# Editing a minibinder against a histidine-containing phosphotransfer protein

The target was the histidine-containing phosphotransfer protein of Saponaria officinalis.

Target sequence: MAAGSKESLLRTMDAIITELEQEGLINKYFRLSSQLKEVNGPYFFANLLLTFISDTHNALMEIAKLLDEEFVNFDALDQIAIKLKGSASCIGLVCISRACANLRCGIDVKSHIGCIQAKNEIQHEFGRIHARLDAITQLEQQLILN

Starting minibinder: SKVKATAAFYLSVIRDVDPDAEDVIEEIKKGLDKADGNADAFISFLEKFIEKNKGTLSPEVIAILKYQIAALKSL

Computed backbone of the complex, before any changes:
């Protein structure tokens, strides 16, 4: 395999990450968490992103289910919001983290409308980045196969 | 060490998430020093730290510490 192929993958991934930074969708923790593969192994960041994608999908399904109940279990909803906010913060997904904080604000005042609006914001912000997280994950895996 | 690098990363996230967590960060650094690069020792410290302090730690800090434990277990 020519070194140019690996360099091309790195440039493509850097371009995607730079675009996300310039859009304000990620902060410094995105690149810092990706660098942990240097000490934790080559699959570390790819697995982190895959887990986040799966967890976010499951969280959005459960949030929707809870908000559809006749009596909203705000404690259960808050536990999901806290967990999702924590994971988004750890990989620097600032817009998703903010949307989770907005959900917690709705929970604090027990506003059903506020919680639905925040859930829709989480879904929107995830939709903005999902394909690019998939692309980065695939590029990370291709770099391993080299 | 990979334990030290991983811990430094998650402590920086905690500092950004909870500006009032300075005492929490210092206690975790002491446990990190005592673990001396041993992942199992640091995981055990973190699990005990969460249990001892769950009444005073913010829920978001607890969530981040749990993600750190998961990351360390993958090593």
């Amino acid at each position: 395999m020519a070194a140019g192929s690996k360099e091309s993958l790195l440039r493509t991934m850097d371009a995607i990450i730079t675009e996300l930074e310039q859009e304000g969708l990620i902060n410094k923790y995105f690149r810092l968490s990706s660098q942990l593969k240097e000490v934790n192994g080559p699959y570390f960041f790819a697995n982190l992103l895959l887990t986040f994608i799966s967890d976010t999908h499951n969280a959005l399904m459960e949030i929707a289910k809870l908000l559809d109940e006749e009596f909203v279990n705000f404690d259960a909803l808050d536990q999901i919001a806290i967990k999702l906010k924590g994971s988004a913060s750890c990989i620097g997904l600032v817009c998703i983290s903010r949307a989770c904080a907005n959900l917690r604000c709705g929970i604090d005042v027990k506003s059903h409308i506020g919680c639905i609006q925040a859930k829709n914001e989480i879904q929107h912000e995830f939709g903005r980045i999902h394909a690019r997280l998939d692309a980065i994950t695939q590029l990370e895996q291709q770099l391993i196969l080299n | 060490s990979k334990v030290k690098a991983t811990a430094a990363f998650y402590l920086s996230v905690i500092r950004d998430v909870d500006p009032d967590a300075e005492d929490v960060i210092e206690e975790i650094k002491k446990g990190l020093d005592k673990a001396d690069g041993n992942a199992d020792a640091f995981i055990s410290f973190l699990e005990k730290f969460i249990e001892k302090n769950k009444g005073t730690l913010s829920p978001e800090v607890i969530a981040i510490l749990k993600y750190q434990i998961a990351a360390l277990k993958s090593l």

All structures and binding outcomes here were computed, and none was measured.

## I64V

The first candidate, I64V in the binder's fourth helix, ranked worse than the starting design. Valine still touched target C90, but binder V13 lost target S89, and binder E60 moved its salt bridge from target K85 to R104. Removing one carbon may have let the surrounding interface shift. The starting design remained the incumbent.

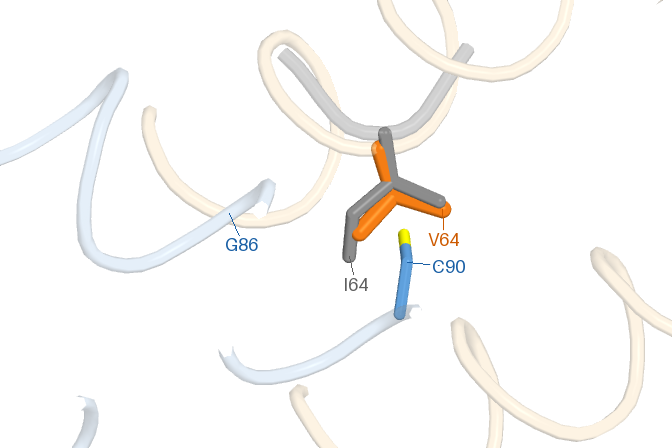
I64V near target G86 and C90, with the old side chain gray, the new one orange and target residues blue. Only one of the repeated predictions is pictured each time, with dashes for its possible hydrogen bonds; the text goes by what most predictions agree on, which may be fewer bonds.

## F9W

Predicted affinity was lower with F9W, in the first helix. Phenylalanine had rested against target Y29, L32, S33 and L36. Tryptophan left L32, reached F44, L48 and C90, and hydrogen-bonded to the C90 backbone. Meanwhile, binder A71 lost target F44, suggesting that the bigger ring gained its contacts by crowding its neighbors.

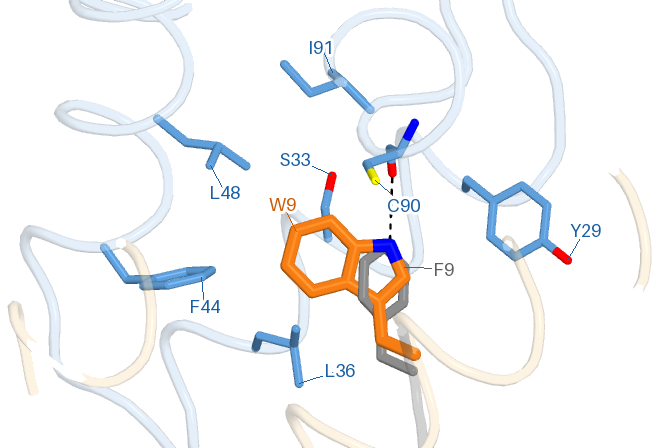
F9W with target Y29, L36, F44, L48 and C90.

## L75H

L75H, at the binder's C-terminal end, scored level with the incumbent. Histidine kept leucine's contact with target N40 and added a hydrogen bond to its backbone. That brought no evident benefit, perhaps because water offers similar bonds at a chain end, and leucine stayed.

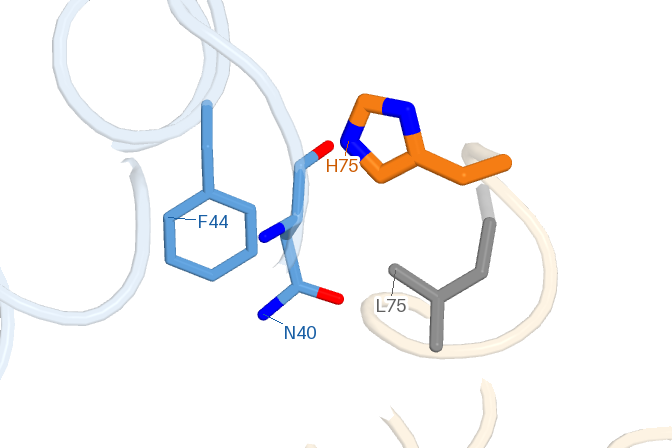
L75H beside target N40 and F44.

## V13F and D16E

Together, V13F and D16E ranked far worse. In the incumbent's first helix, V13 nestled against target Y29, S89 and C90, while D16 hydrogen-bonded to Y29. The candidate could not be placed reliably on the target. Both side chains grew, so crowding was plausible, but neither edit could be blamed individually.

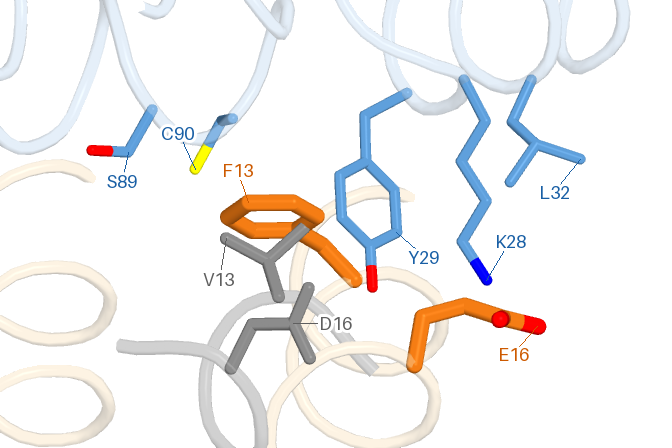
V13F and D16E near target Y29, S89 and C90.

## Y10I

Y10I was expected to make a much weaker binder. The first-helix tyrosine had leaned on target C90, whereas isoleucine made no consistent contact with the target. A short, branched side chain probably could not fill the ring's space, although so large a drop may also have reflected lost support within the binder.

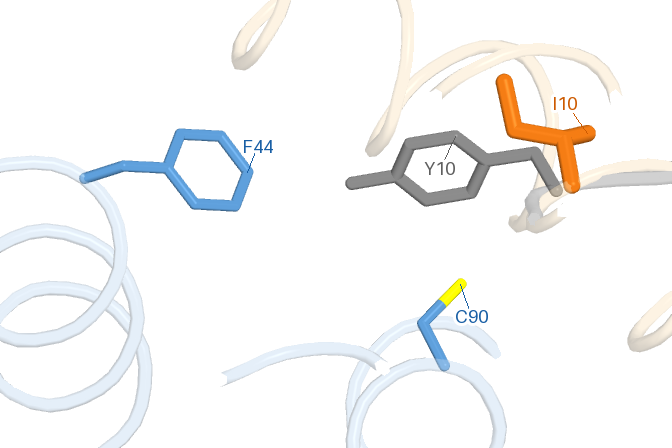
Y10I with target F44 and C90.

## Y67F

Predicted affinity rose with Y67F, in the fourth helix. Tyrosine had hydrogen-bonded to the backbone of target K83 and lain across G86 and S87. Phenylalanine kept S87 and settled against L48, C90 and I91. Removing the hydroxyl seemed to let the ring enter a more hydrophobic patch, outweighing the lost bond. This candidate became the incumbent.

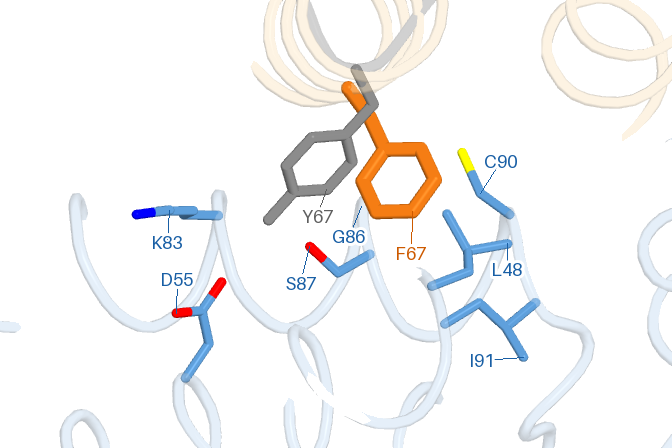
Y67F among target L48, K83, G86, S87, C90 and I91.

## E60Y

E60Y ranked about even with the new incumbent. This fourth-helix glutamate had packed against target K85 and formed a salt bridge with it. Tyrosine instead covered I82, K85 and R104 and hydrogen-bonded to R104. Broader packing apparently compensated for the missing charge, but without a gain, the edit was not kept.

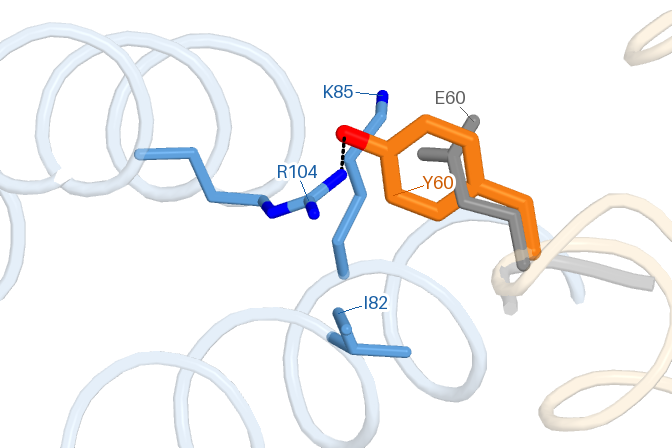
E60Y with target I82, K85 and R104.

## E60N and F67Y

The candidate combining E60N with the reversion F67Y scored far below the incumbent. Asparagine only grazed target K85 and R104, and the salt bridge was gone. The restored tyrosine touched target L48, S87 and C90 but missed I91. Either change could have contributed, since one removed a charge pair and the other put a hydroxyl near hydrophobic residues.

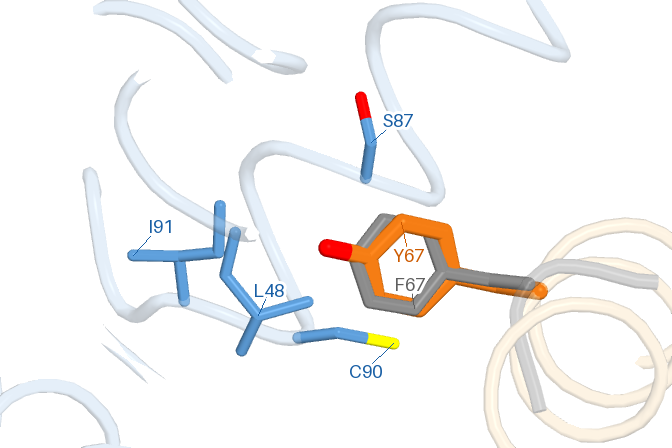
F67Y with target L48, S87, C90 and I91.

## E60A

On its own, E60A lowered predicted affinity sharply. Alanine gave up both the salt bridge and the packing with target K85, and binder V13 slipped away from target S89. Since tyrosine had been tolerated, position 60 appeared to need a side chain long enough to engage K85, whether charged or not.

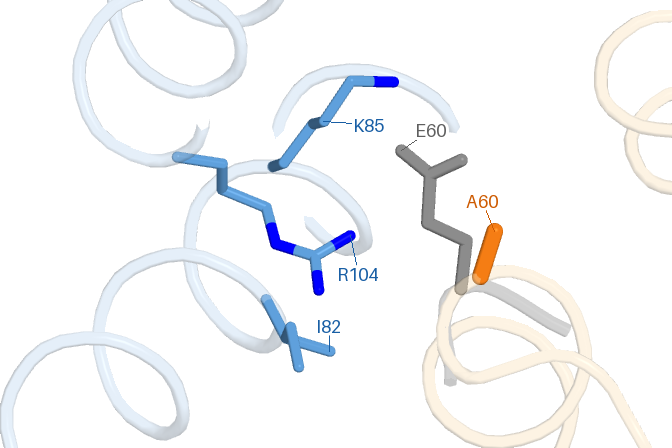
E60A near target I82, K85 and R104.

## E60F and A63L

Pairing E60F with A63L, a helical turn away, produced a candidate that ranked much worse. E60 had held target K85, and the small A63 had sat against target I82. No trustworthy bound arrangement emerged. Phenylalanine could form neither glutamate's salt bridge nor tyrosine's hydrogen bond, and leucine may have been too bulky, but the effects could not be separated.

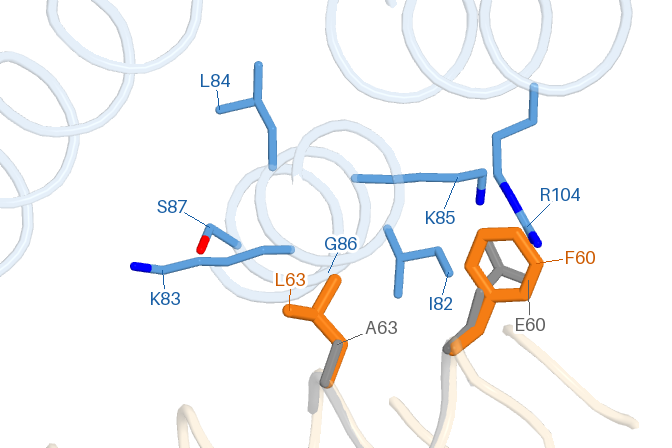
E60F and A63L laid onto the earlier design's pose, near target I82, K85 and R104.

## T6N and F9L

With T6N and F9L in the first helix, the design was expected to be a stronger binder. Asparagine preserved threonine's hydrogen bond to target N40 and added contact with L36. Leucine retained target Y29, L32 and L36 while releasing S33, and binder S12 gained packing and another hydrogen bond with Y29.

The helix may have seated more comfortably, though neither edit was tested alone. Both joined F67 in the new incumbent.

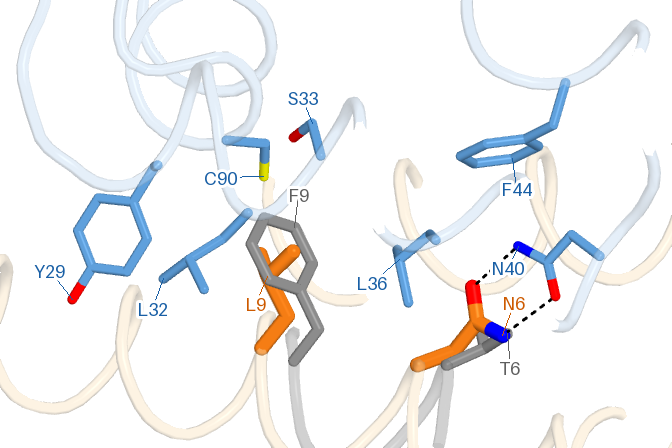
F9L and T6N with target Y29, L32, S33, L36 and N40.

## P59W

P59W left predicted affinity essentially unchanged. Proline, early in the fourth helix, had touched target I82. Tryptophan spread over A81, I82, K85, C100 and R104 and hydrogen-bonded to D78. However, the binder's E60 lost its salt bridge, F67 lost target I91 and A71 lost target F44. Gains at one end of the helix seemed offset along its length, so proline stayed.

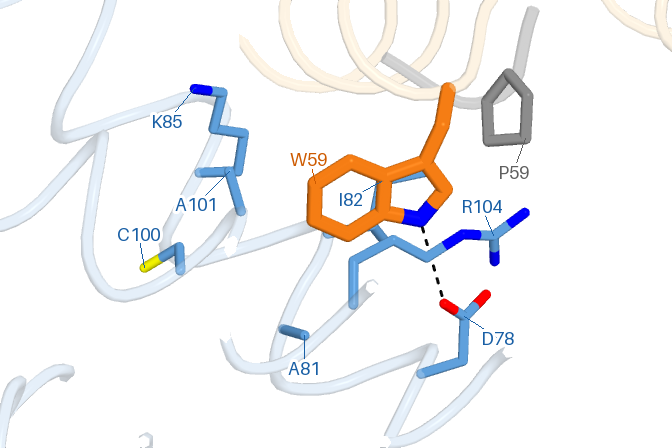
P59W with target D78, A81, I82, K85, C100 and R104.

## V17Q

The V17Q candidate scored about the same as the incumbent. Valine, in the first helix, had only brushed target S89. The longer glutamine rested on S89 and hydrogen-bonded to target K85. A bond between flexible polar side chains often repays little more than the cost of displacing water, which may explain the tie. Valine was retained.

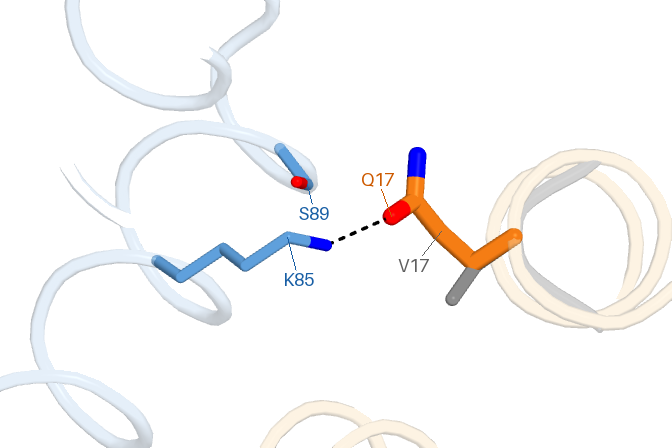
V17Q beside target K85 and S89.

## E60Y and L75K

Combining E60Y with L75K gave much lower predicted affinity. In the incumbent, E60 paired with target K85 and L75 lay against target N40 and F44. The candidate's position on the target was uncertain. E60Y had been neutral in an earlier background, which cast suspicion on a charged lysine near F44, although the combination itself could have been responsible.

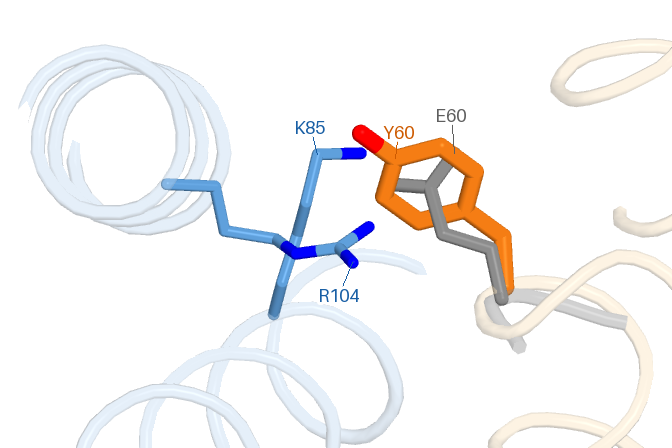
E60Y laid onto the earlier design's pose, with target K85 and R104.

## L75H revisited

Tried on the current incumbent, L75H again ranked about the same. This time histidine merely skimmed target N40 and G41, giving up leucine's contact with F44. Elsewhere, binder K2 reached target N40 and binder Y10 reached target L36. Close packing by the terminal residue looked dispensable, but the edit offered no gain and was dropped.

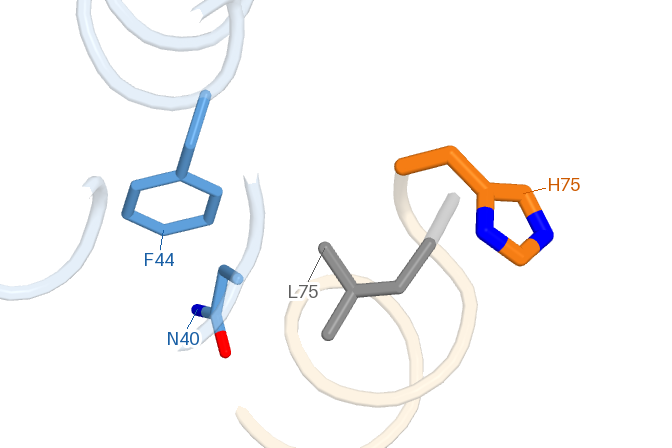
L75H near target N40 and F44.

## D16Y and E60Y

The candidate carrying D16Y and E60Y was expected to be a far weaker binder. It replaced both the aspartate bonded to target Y29 and the glutamate paired with target K85, and no dependable complex was predicted. Given E60Y's earlier neutrality, a bulky ring at position 16 was the likelier problem, though D16Y was never isolated.

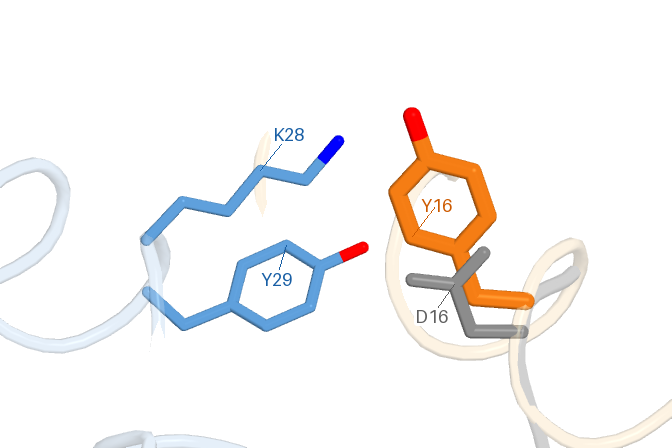
D16Y laid onto the earlier design's pose, with target K28 and Y29.

## L9S and Y10F

L9S with Y10F scored far below the incumbent. Where leucine had packed against target Y29, L32 and L36, serine scarcely reached Y29 and L32. Phenylalanine, despite keeping the ring, lost tyrosine's contact with target C90. Hydrophobic coverage thinned at both first-helix positions, so either edit may have mattered.

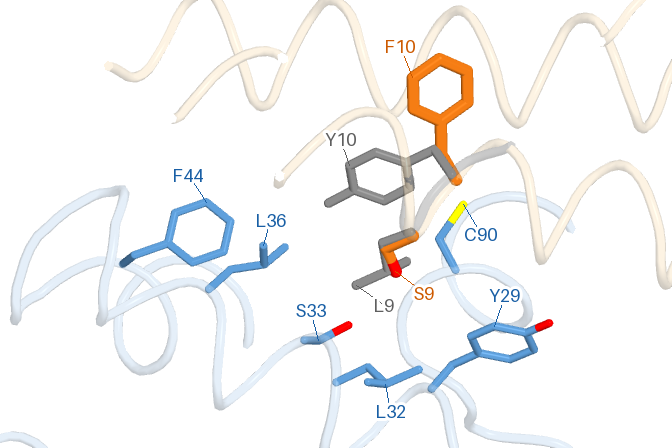
L9S and Y10F with target Y29, L32, L36 and C90.

## L9N

Predicted affinity fell with L9N. Asparagine kept target L36 and hydrogen-bonded to the backbone of L32, but lost leucine's packing on Y29 and L32. Binder L75 also came away from target F44. Because these side chains are similar in size, the result suggested that this site preferred a nonpolar surface to an added hydrogen bond.

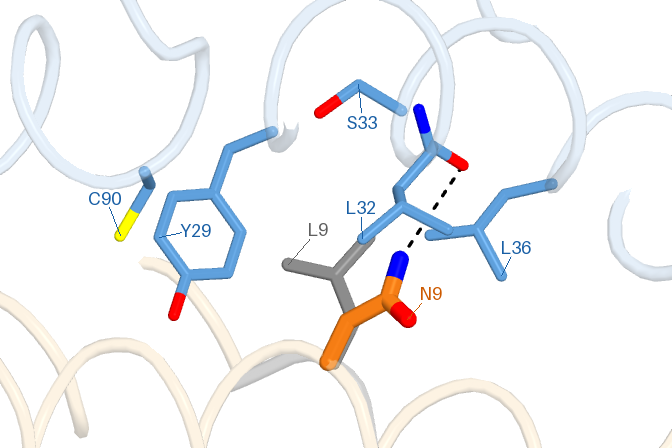
L9N with target Y29, L32 and L36.

## Y10M and F67S

Y10M together with F67S ranked far worse. Methionine did not maintain tyrosine's contact with target C90. Serine only grazed C90, abandoning the L48, S87 and I91 surface that phenylalanine had covered, and binder A71 lost target F44. Removing both rings probably hollowed out the interface around C90, though each edit's share was unknown.

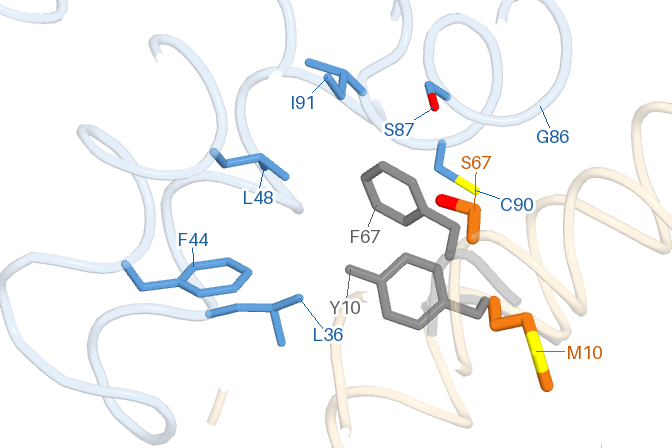
F67S and Y10M with target L48, S87, C90 and I91.

## The resulting design

The best design carried T6N, F9L and Y67F. It ranked far better than the starting minibinder, and its interface was predicted with confidence.

Final sequence: SKVKANAALYLSVIRDVDPDAEDVIEEIKKGLDKADGNADAFISFLEKFIEKNKGTLSPEVIAILKFQIAALKSL

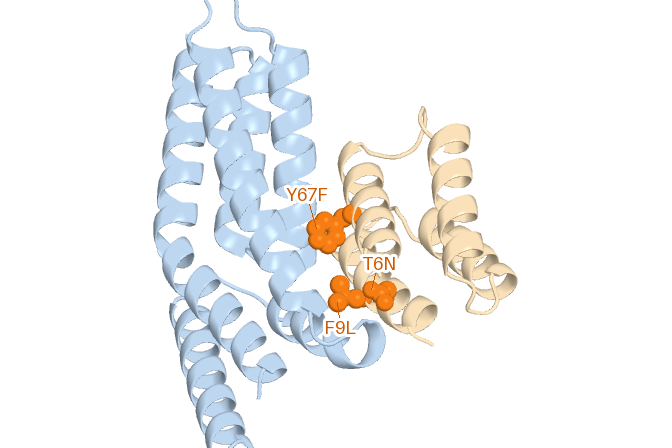
The final complex, with the target pale blue, the binder pale orange and side chains that differ from the start as orange spheres.

## What this target wants from a binder

The predictions favored a hydrophobic center built from the binder's first and fourth helices. At position 67, phenylalanine suited target L48, C90 and I91 better than tyrosine. Binder Y10, V13 and I64 also gathered around C90, and every candidate altering one of them ranked worse, although the V13 edit was never tested alone. Position 9 favored a moderately sized nonpolar side chain against target Y29, L32 and L36, with leucine succeeding alongside N6 and both tryptophan and asparagine scoring lower.

Around that center, the best predicted interface used well-placed polar groups: binder N6 for target N40, and binder S12 and D16 for target Y29. Position 60 needed reach toward target K85, which glutamate supplied and tyrosine matched as a single edit.

The predictions argued against shortening positions 60 or 64, replacing Y10, or making position 9 bulky or polar. Paired edits that enlarged positions 13, 16 or 63, or put lysine at 75, also fared badly, with less certain blame. Extra hydrogen bonds from positions 17, 59 and 75 brought no predicted gain, so the fit of the central side chains appeared to matter more than added contacts at the edges.